The target was a DUF6933 domain-containing protein from Actinomycetes, possibly a single domain of the full protein. The site combined strand and loop residues with neighbouring helices, presenting aromatic and aliphatic side chains among charges of both signs.

Target sequence: MMIVRATAKVLTAIRQRPDQLPTLPPTGDDWYLHLAWLRARKCLLLTHADTLFSVFIPDIRVHDLRPPGPLLVARIHAALDAADLPTDALGELDPDTVALAKTLDRRVRGVMNDHLYTVEHLLDHHSIGIDPDRPGITAPDTLDLIHRHLRRTINSPTGYTQPIDAIRARLTT

Starting minibinder, 67 residues: MTAADRALLRRLRALARRKNQDVSVIPAAGPGEKDRFKAHDLGDPDPDNDQITFSLLDLRAYLEDLQ

A model of the two together, with the target as the first chain:
């Protein structure tokens, strides 16, 4: 079972009332999901609670979240594969059994805010989504650029761990 | 912010009120940076859900997409 901790903007978009969600205890393998509007398109950010490993998903449609499992698992698998990591490196990923819950950890939400600020800055600096003759927010090179920055050093409780190093540490224990 | 941006923001604040959203401005931190915006759903008691910020045009897209 994959636990997806959705922000209020995700829950609103899929018309899920927060008071109808189960109370689930936090796990290190929770995935935090946020919905952002970038260049007038709906985009998703996923962040793994324990490692802060993040996946950006550009230009989604709300029906892709009904149900969310197939999209989210496919994009997490692609991100893990691109990083040469096993598909189970960040917990069980079952597209057919997703449990929605509210977000809990303010640290993870803070990281997600920092990530979206970085994405907006990258889009501006590279004129992405402005010039019709240039790659847009959905271009593979744009996605690669974004993911390269999301995987740099992140403030953690220790202040020094990149998400990839956190994943490798989990795999060796 | 330009005069056009202020006019747009006024219209967006009116739209936000109709959709039960409170809009706040985060002024640019320095030269060459742009103002950012938050939208708080007045029906949502969790203030941490409002930490995500928007550009002015992305705020418009968000508010126009609300049901």
């Amino acid at each position: 079972m994959m636990i997806v901790r959705a922000t209020a903007k995700v829950l609103t978009a899929i018309r899920q009332r927060p008071d109808q969600l189960p109370t689930l205890p936090p796990t290190g393998d929770d995935w935090y999901l946020h919905l952002a509007w970038l260049r007038a398109r709906k985009c998703l950010l996923l962040t793994h609670a324990d490692t802060l490993f993040s996946v950006f998903i550009p230009d989604i449609r709300v029906h892709d979240l009904r149900p969310p499992g197939p999209l989210l698992v496919a994009r997490i698998h692609a991100a893990l594969d691109a990083a040469d990591l096993p598909t189970d490196a960040l917990g069980e990923l079952d597209p057919d059994t997703v449990a929605l819950a509210k977000t809990l950890d303010r640290r993870v939400r803070g990281v997600m805010n920092d990530h979206l600020y970085t994405v907006e800055h990258l889009l501006d600096h590279h004129s992405i989504g402005i010039d019709p003759d240039r790659p847009g927010i959905t271009a593979p090179d744009t996605l690669d650029l974004i993911h390269r920055h999301l995987r740099r050093t992140i403030n953690s409780p220790t202040g020094y761990t990149q998400p990839i190093d956190a994943i490798r540490a989990r795999l060796t224990t | 912010m330009t005069a056009a941006d202020r006019a747009l923001l006024r219209r967006l604040r009116a739209l936000a009120r109709r959709k039960n959203q409170d809009v706040s401005v985060i002024p640019a931190a320095g030269p060459g940076e742009k103002d950012r915006f938050k939208a708080h759903d007045l029906g949502d008691p969790d203030p941490d859900n409002d930490q995500i910020t928007f550009s002015l045009l992305d705020l418009r897209a968000y508010l126009e997409d609300l049901q």

All structures and effects on binding were computational predictions, not measurements. Each variant was made from the baseline, the best design at that point, and compared with it.

In the starting model, binder Phe54 and Tyr62 lay against target Lys9 and Trp37, while binder Asp58 hydrogen-bonded to the backbone of target Arg39 and Ala40. Binder Arg36, Asp48 and Asp65 formed salt bridges with target Glu120, Arg106 and Lys42, respectively.

The mutations Glu33 to Pro and Tyr62 to Thr were expected to leave the complex about as strong as before. Loop position 33 only grazed the target in either form. In the binder's second helix, the smaller Thr62 kept contact with target Trp37 but not Lys9. The pose shifted and binder Gln51 settled against that lysine, possibly compensating. Neither mutation was kept.

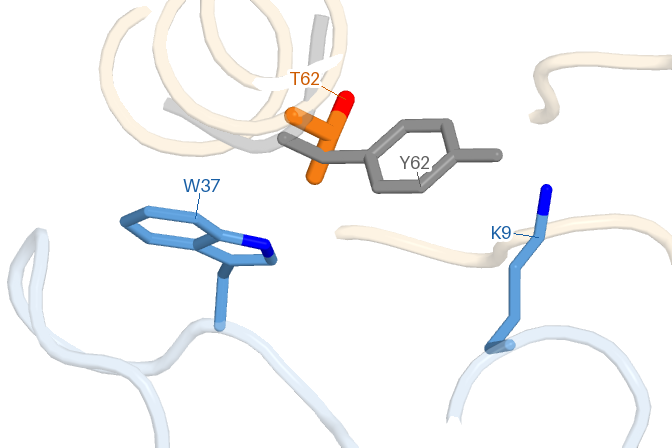
Tyr62 to Thr beside target Lys9 and Trp37, with the old side chain gray, the new one orange and target residues blue. Only one of the repeated predictions is pictured each time, with dashes for its possible hydrogen bonds; a bond that most other predictions lack is treated as absent in the text.

Introducing Asp46 to Tyr and Ser55 to His decreased predicted affinity. Both lay in binder loops, where Asp46 had made no consistent contact and Ser55 had only brushed target Glu120. The variant could not be placed reliably on the target, leaving the loss unexplained, and it was discarded.

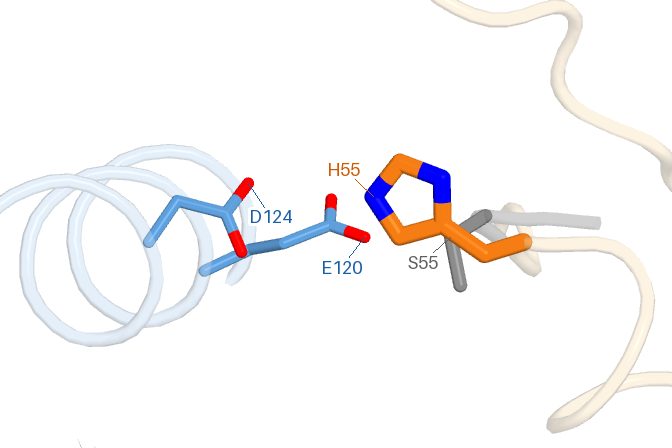
Ser55 to His, with target Glu120 and Asp124.

The variant carrying Glu33 to Arg and Asp58 to Ala was judged an equivalent binder in the model. Ala58, in the second helix, gave up the hydrogen bonds to the target's Arg39 and Ala40 backbone but also removed a negative charge near target Glu120. Binder Arg33 lay against target Tyr117, and in the shifted pose binder Lys34 paired with target Asp124. Gains and losses may have cancelled, and the baseline stood.

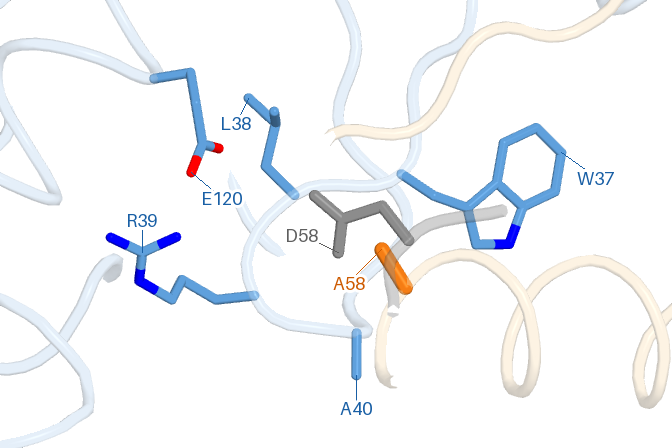
Asp58 to Ala, with target Trp37, Leu38, Arg39, Ala40 and Glu120.

With Ala61 to Ile and Asp65 to Ile, computed binding came out weaker, and the pair was dropped. In the second helix, Ala61 had fitted against target Trp37 and Ala40, and Asp65 had paired with target Lys42. No dependable pose emerged. Branched bulk may have crowded position 61, and isoleucine could not replace the charge at 65.

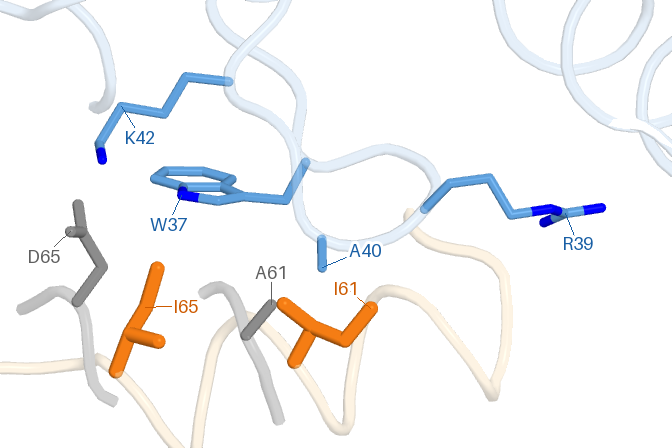
Ala61 to Ile and Asp65 to Ile, with target Trp37, Arg39, Ala40 and Lys42.

Arg36 to Lys together with Ser55 to Lys was expected to strengthen the complex greatly. Lys36, on the binder's second strand, preserved the salt bridge to target Glu120. Lys55 reached much farther than serine, lying along target Glu120 and forming a salt bridge with Asp124. A long, positive side chain plausibly suited this acidic helix face, although the mutations were not tested separately. Binder Asp48 lost target Arg106, while binder Asn49 and Asp50 gained hydrogen bonds to target Thr103 and the Lys9 backbone, respectively. This variant became the baseline.

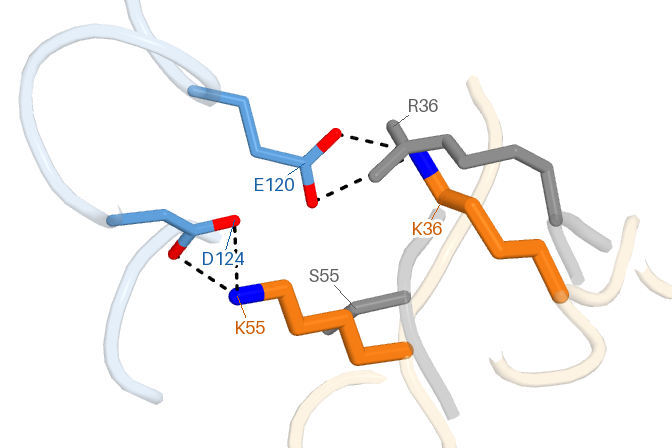
Arg36 to Lys and Ser55 to Lys, with target Glu120 and Asp124.

Introducing Ile52 to Gly and Asp58 to Val sharply decreased predicted affinity. Ile52, on the third strand, had rested against target Lys9 and Ala36, while Asp58 had contacted target Trp37 and hydrogen-bonded to the Ala40 backbone. The variant's placement was uncertain. Glycine removed the packing side chain and may have loosened the strand, and valine offered no side-chain hydrogen bond. Both were rejected.

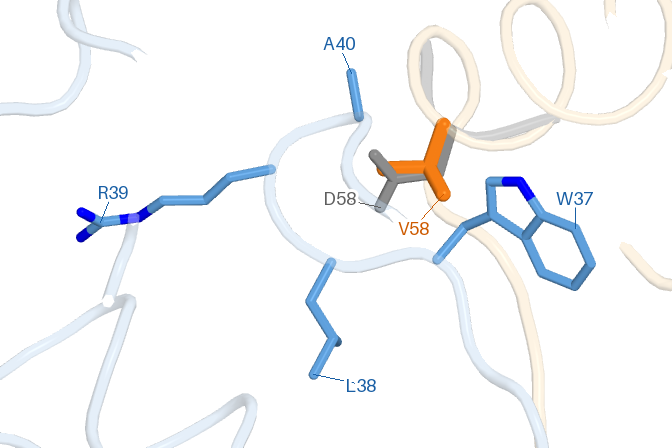
Asp58 to Val, with the variant laid onto the earlier design's pose beside target Trp37, Leu38, Arg39 and Ala40.

For Ala39 to Arg with Asp58 to Met, the computed verdict was a severely impaired binder, and the baseline was retained. Binder Ala39, on the second strand, had made a backbone hydrogen bond to target Lys9. No trustworthy complex was obtained. Arginine may have been too bulky or too positive beside that lysine, and methionine could not reproduce aspartate's bond to the target loop.

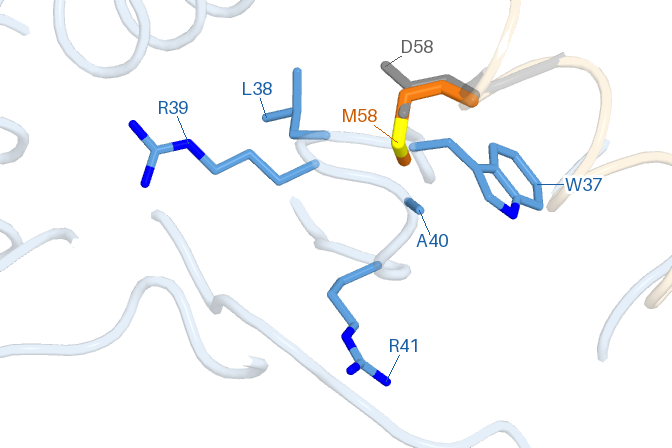
Asp58 to Met, with the variant laid onto the earlier design's pose beside target Trp37 through Arg41.

With Thr53 to Val alone, modelled binding came out stronger. Neither residue made lasting target contact from this third-strand position, so direct contacts did not explain the gain. Valine favors strands and may have steadied the binder's sheet. As the pose shifted, binder Lys36 moved from target Glu120 to Tyr117, and binder Asp48 regained target Arg106 and added a backbone hydrogen bond with Arg109. Binder Ala39 and Asn49 lost their bonds to target Lys9 and Thr103, respectively. Val53 was carried forward.

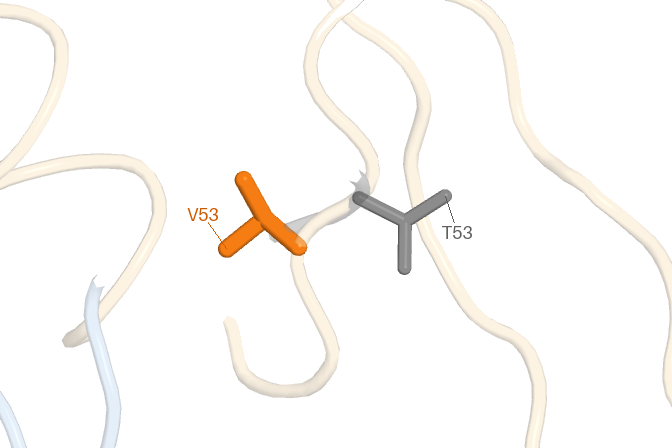
Thr53 to Val, with no target residue close enough to be drawn.

Leu57 to Ile and Tyr62 to Phe, both in the second helix, were expected to strengthen the complex. Leu57 had only skimmed target Ala40, whereas Ile57 lay against target Arg39. Phe62 lost tyrosine's hydrogen bond to target Lys9 but still rested on Lys9 and Trp37, suggesting that the hydroxyl was dispensable. Binder Gln51 also gained a hydrogen bond to the backbone of target Leu35. Both mutations entered the baseline, their separate contributions unresolved.

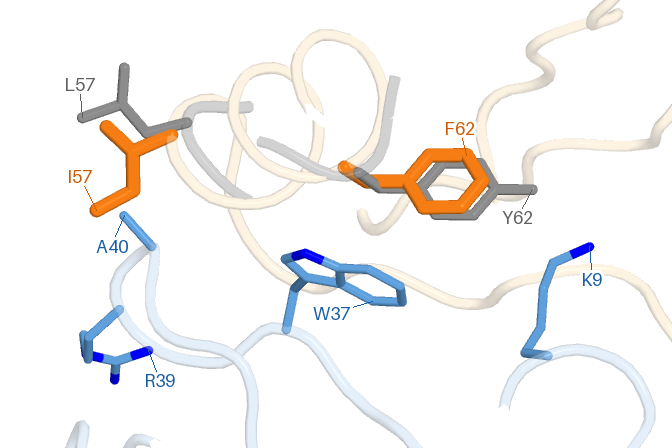
Tyr62 to Phe and Leu57 to Ile, with target Lys9, Trp37, Arg39 and Ala40.

Introducing Lys36 to Met and Asp58 to Met greatly decreased predicted affinity, and neither was retained. Lys36 had lain against target Tyr117, and Asp58 had hydrogen-bonded to the target's Arg39 and Ala40 backbone. The model found no convincing arrangement. Removing these polar groups may have cost more than the added hydrophobic surface returned.

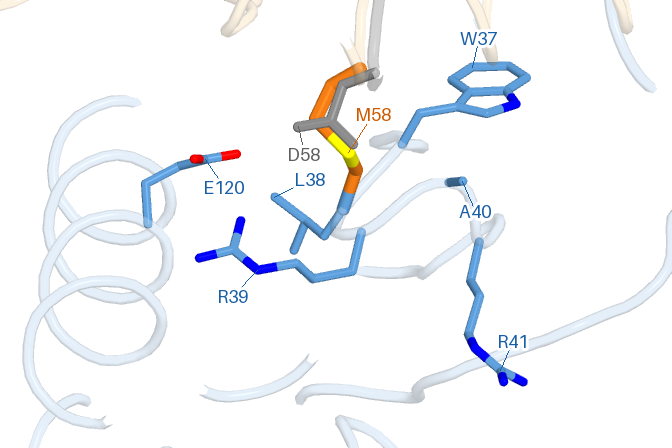
Asp58 to Met, with target Trp37 through Arg41 and Glu120.

The Phe54 to Met and Asp58 to Ala variant was rated a much poorer binder in the model and was set aside. From its loop, Phe54 had filled a patch formed by target Leu38, Leu116, Tyr117 and Glu120. No reliable pose remained. Because Ala58 had been tolerated earlier, loss of the ring was a plausible cause, although that tolerance came with a different baseline and partner mutation.

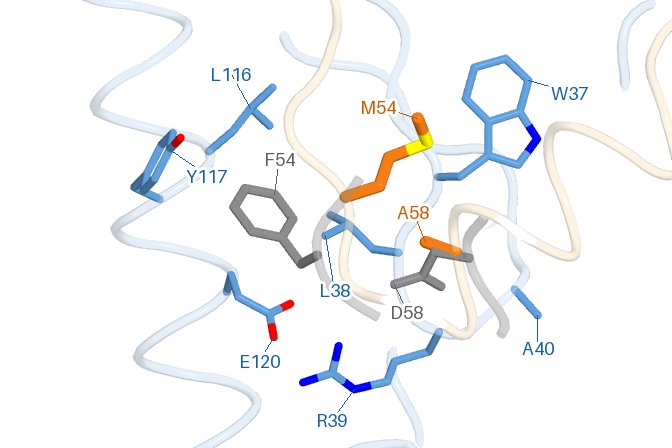
Asp58 to Ala and Phe54 to Met, with the variant laid onto the earlier design's pose beside target Trp37 through Ala40, Leu116, Tyr117 and Glu120.

With Gln51 to Ala and Ile57 to Asn, computed binding came out far weaker. Gln51, on the third strand, had lain against target Lys9 and Trp37 and hydrogen-bonded to the Leu35 backbone, whereas alanine merely grazed target Asn113. Asn57 lost the contact with target Arg39. The pose shifted, also separating binder Asp48 from target Arg106. Both replacements probably offered too little packing surface, and the variant was discarded.

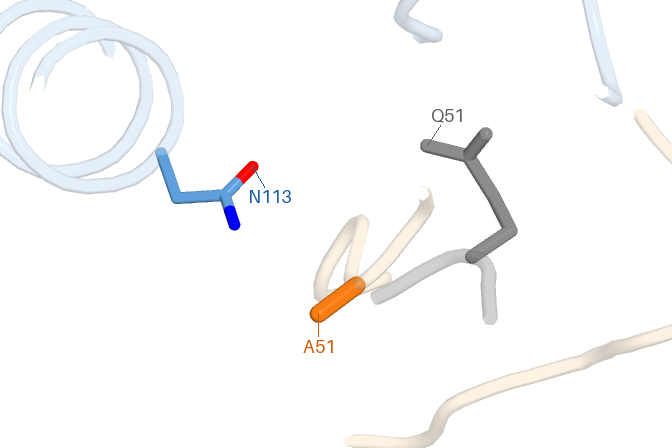
Gln51 to Ala, with the old binder laid onto the new pose beside target Asn113.

Lys36 to Gly combined with Ala61 to Asn was expected to weaken the complex substantially and was not adopted. Gly36 lost target Tyr117, and the larger Asn61 met target Trp37 instead of Ala40. Binder Lys55 and Ile57 both lost contact with target Arg39. A more flexible strand, a crowded helix face, or both could have been responsible.

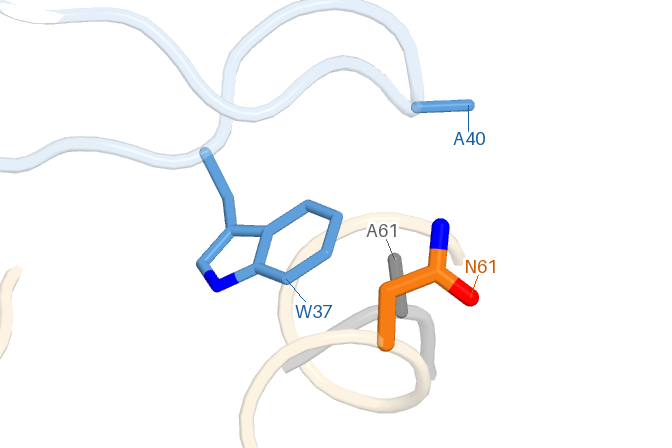
Ala61 to Asn, with target Trp37 and Ala40.

Introducing Ala3 to Glu left predicted affinity essentially unchanged. Neither residue engaged the target consistently from this position in the binder's first helix, so the added charge probably faced solvent. The baseline kept Ala3.

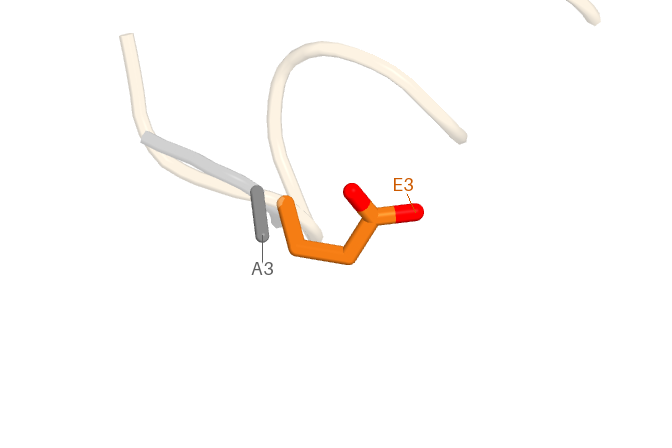
Ala3 to Glu, with no target residue near enough to be shown.

For Phe54 to Leu alone, the computed verdict was a severely impaired binder. Leucine touched target Trp37 instead of the patch of Leu38, Leu116, Tyr117 and Glu120. The pose shifted, and new salt bridges from binder Lys36 to target Glu120 and binder Asp50 to target Lys9 did not compensate. This isolated change suggested that the patch needed a broad, flat ring as well as hydrophobicity. Phe54 was retained.

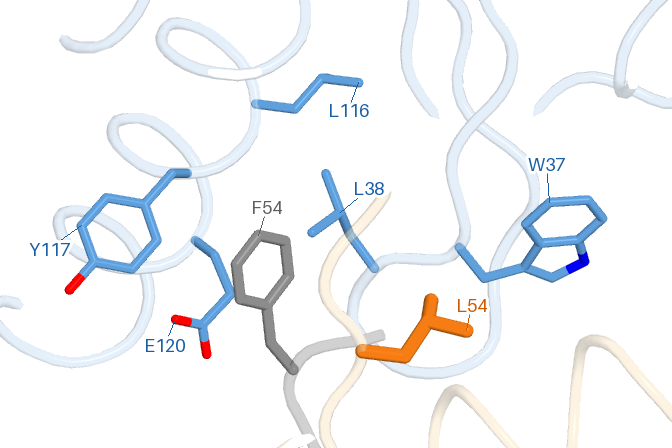
Phe54 to Leu, with target Trp37, Leu38, Leu116, Tyr117 and Glu120.

With Asp48 to Tyr and Ile57 to Phe, modelled binding came out far weaker. Loop residue Asp48 had formed a salt bridge with target Arg106 and a backbone hydrogen bond with Arg109, but tyrosine scarcely reached either. Phe57 lost target Arg39, and the shifted pose broke binder Gln51's bond to target Leu35. The lost charge and a poorly fitting ring may both have contributed. Neither mutation was kept.

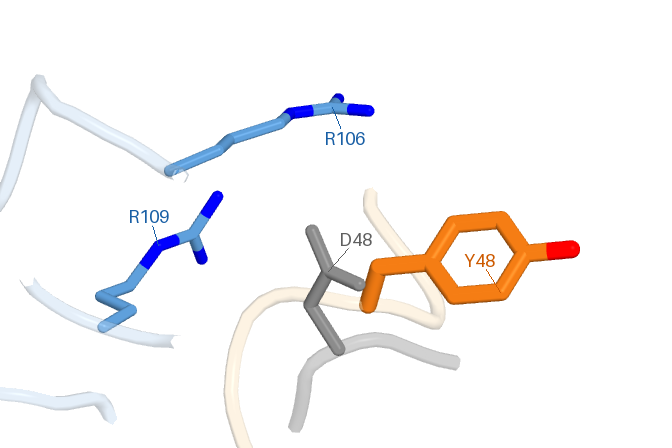
Asp48 to Tyr, with target Arg106 and Arg109.

The best design overall carried Arg36 to Lys, Thr53 to Val, Ser55 to Lys, Leu57 to Ile and Tyr62 to Phe. It was predicted to bind far better than the starting design, with a confidently modelled interface.

Final sequence: MTAADRALLRRLRALARRKNQDVSVIPAAGPGEKDKFKAHDLGDPDPDNDQIVFKLIDLRAFLEDLQ

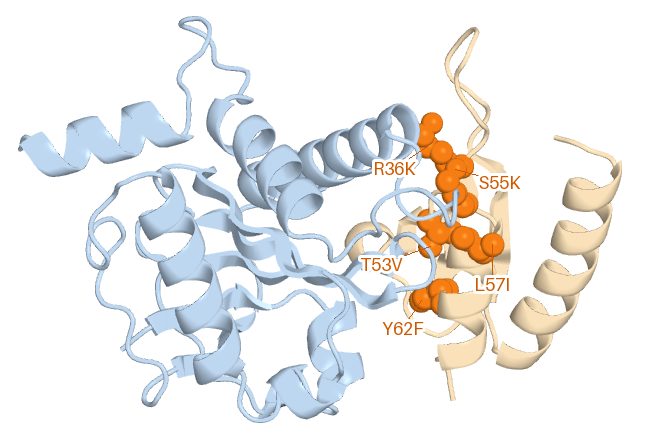
The final complex, with the target pale blue, the binder pale orange and side chains that differ from the start as orange spheres.

For this target, the predictions favored phenylalanine at binder position 54, against target Leu38, Leu116 and Tyr117, and valine at 53, probably as support for the strand. Evidence elsewhere came from paired mutations and was less direct. It favored lysine at binder position 55 for target Glu120 and Asp124, and aspartates at 48 and 65 for target Arg106 and Lys42. Binder Asp58 suited the backbone of target Arg39 and Ala40, although alanine was tolerated once. Packing was served by binder Gln51 and Phe62 on target Lys9 and Trp37, binder Lys36 and Ile52 on target Tyr117, binder Ile57 on target Arg39, and a small binder Ala61 beside target Ala40. The predictions argued against removing the ring at binder position 54 and, more tentatively, against glycine in the contacting strands, bulk at 61, asparagine or phenylalanine at 57, and nonpolar or aromatic replacements for the interface aspartates.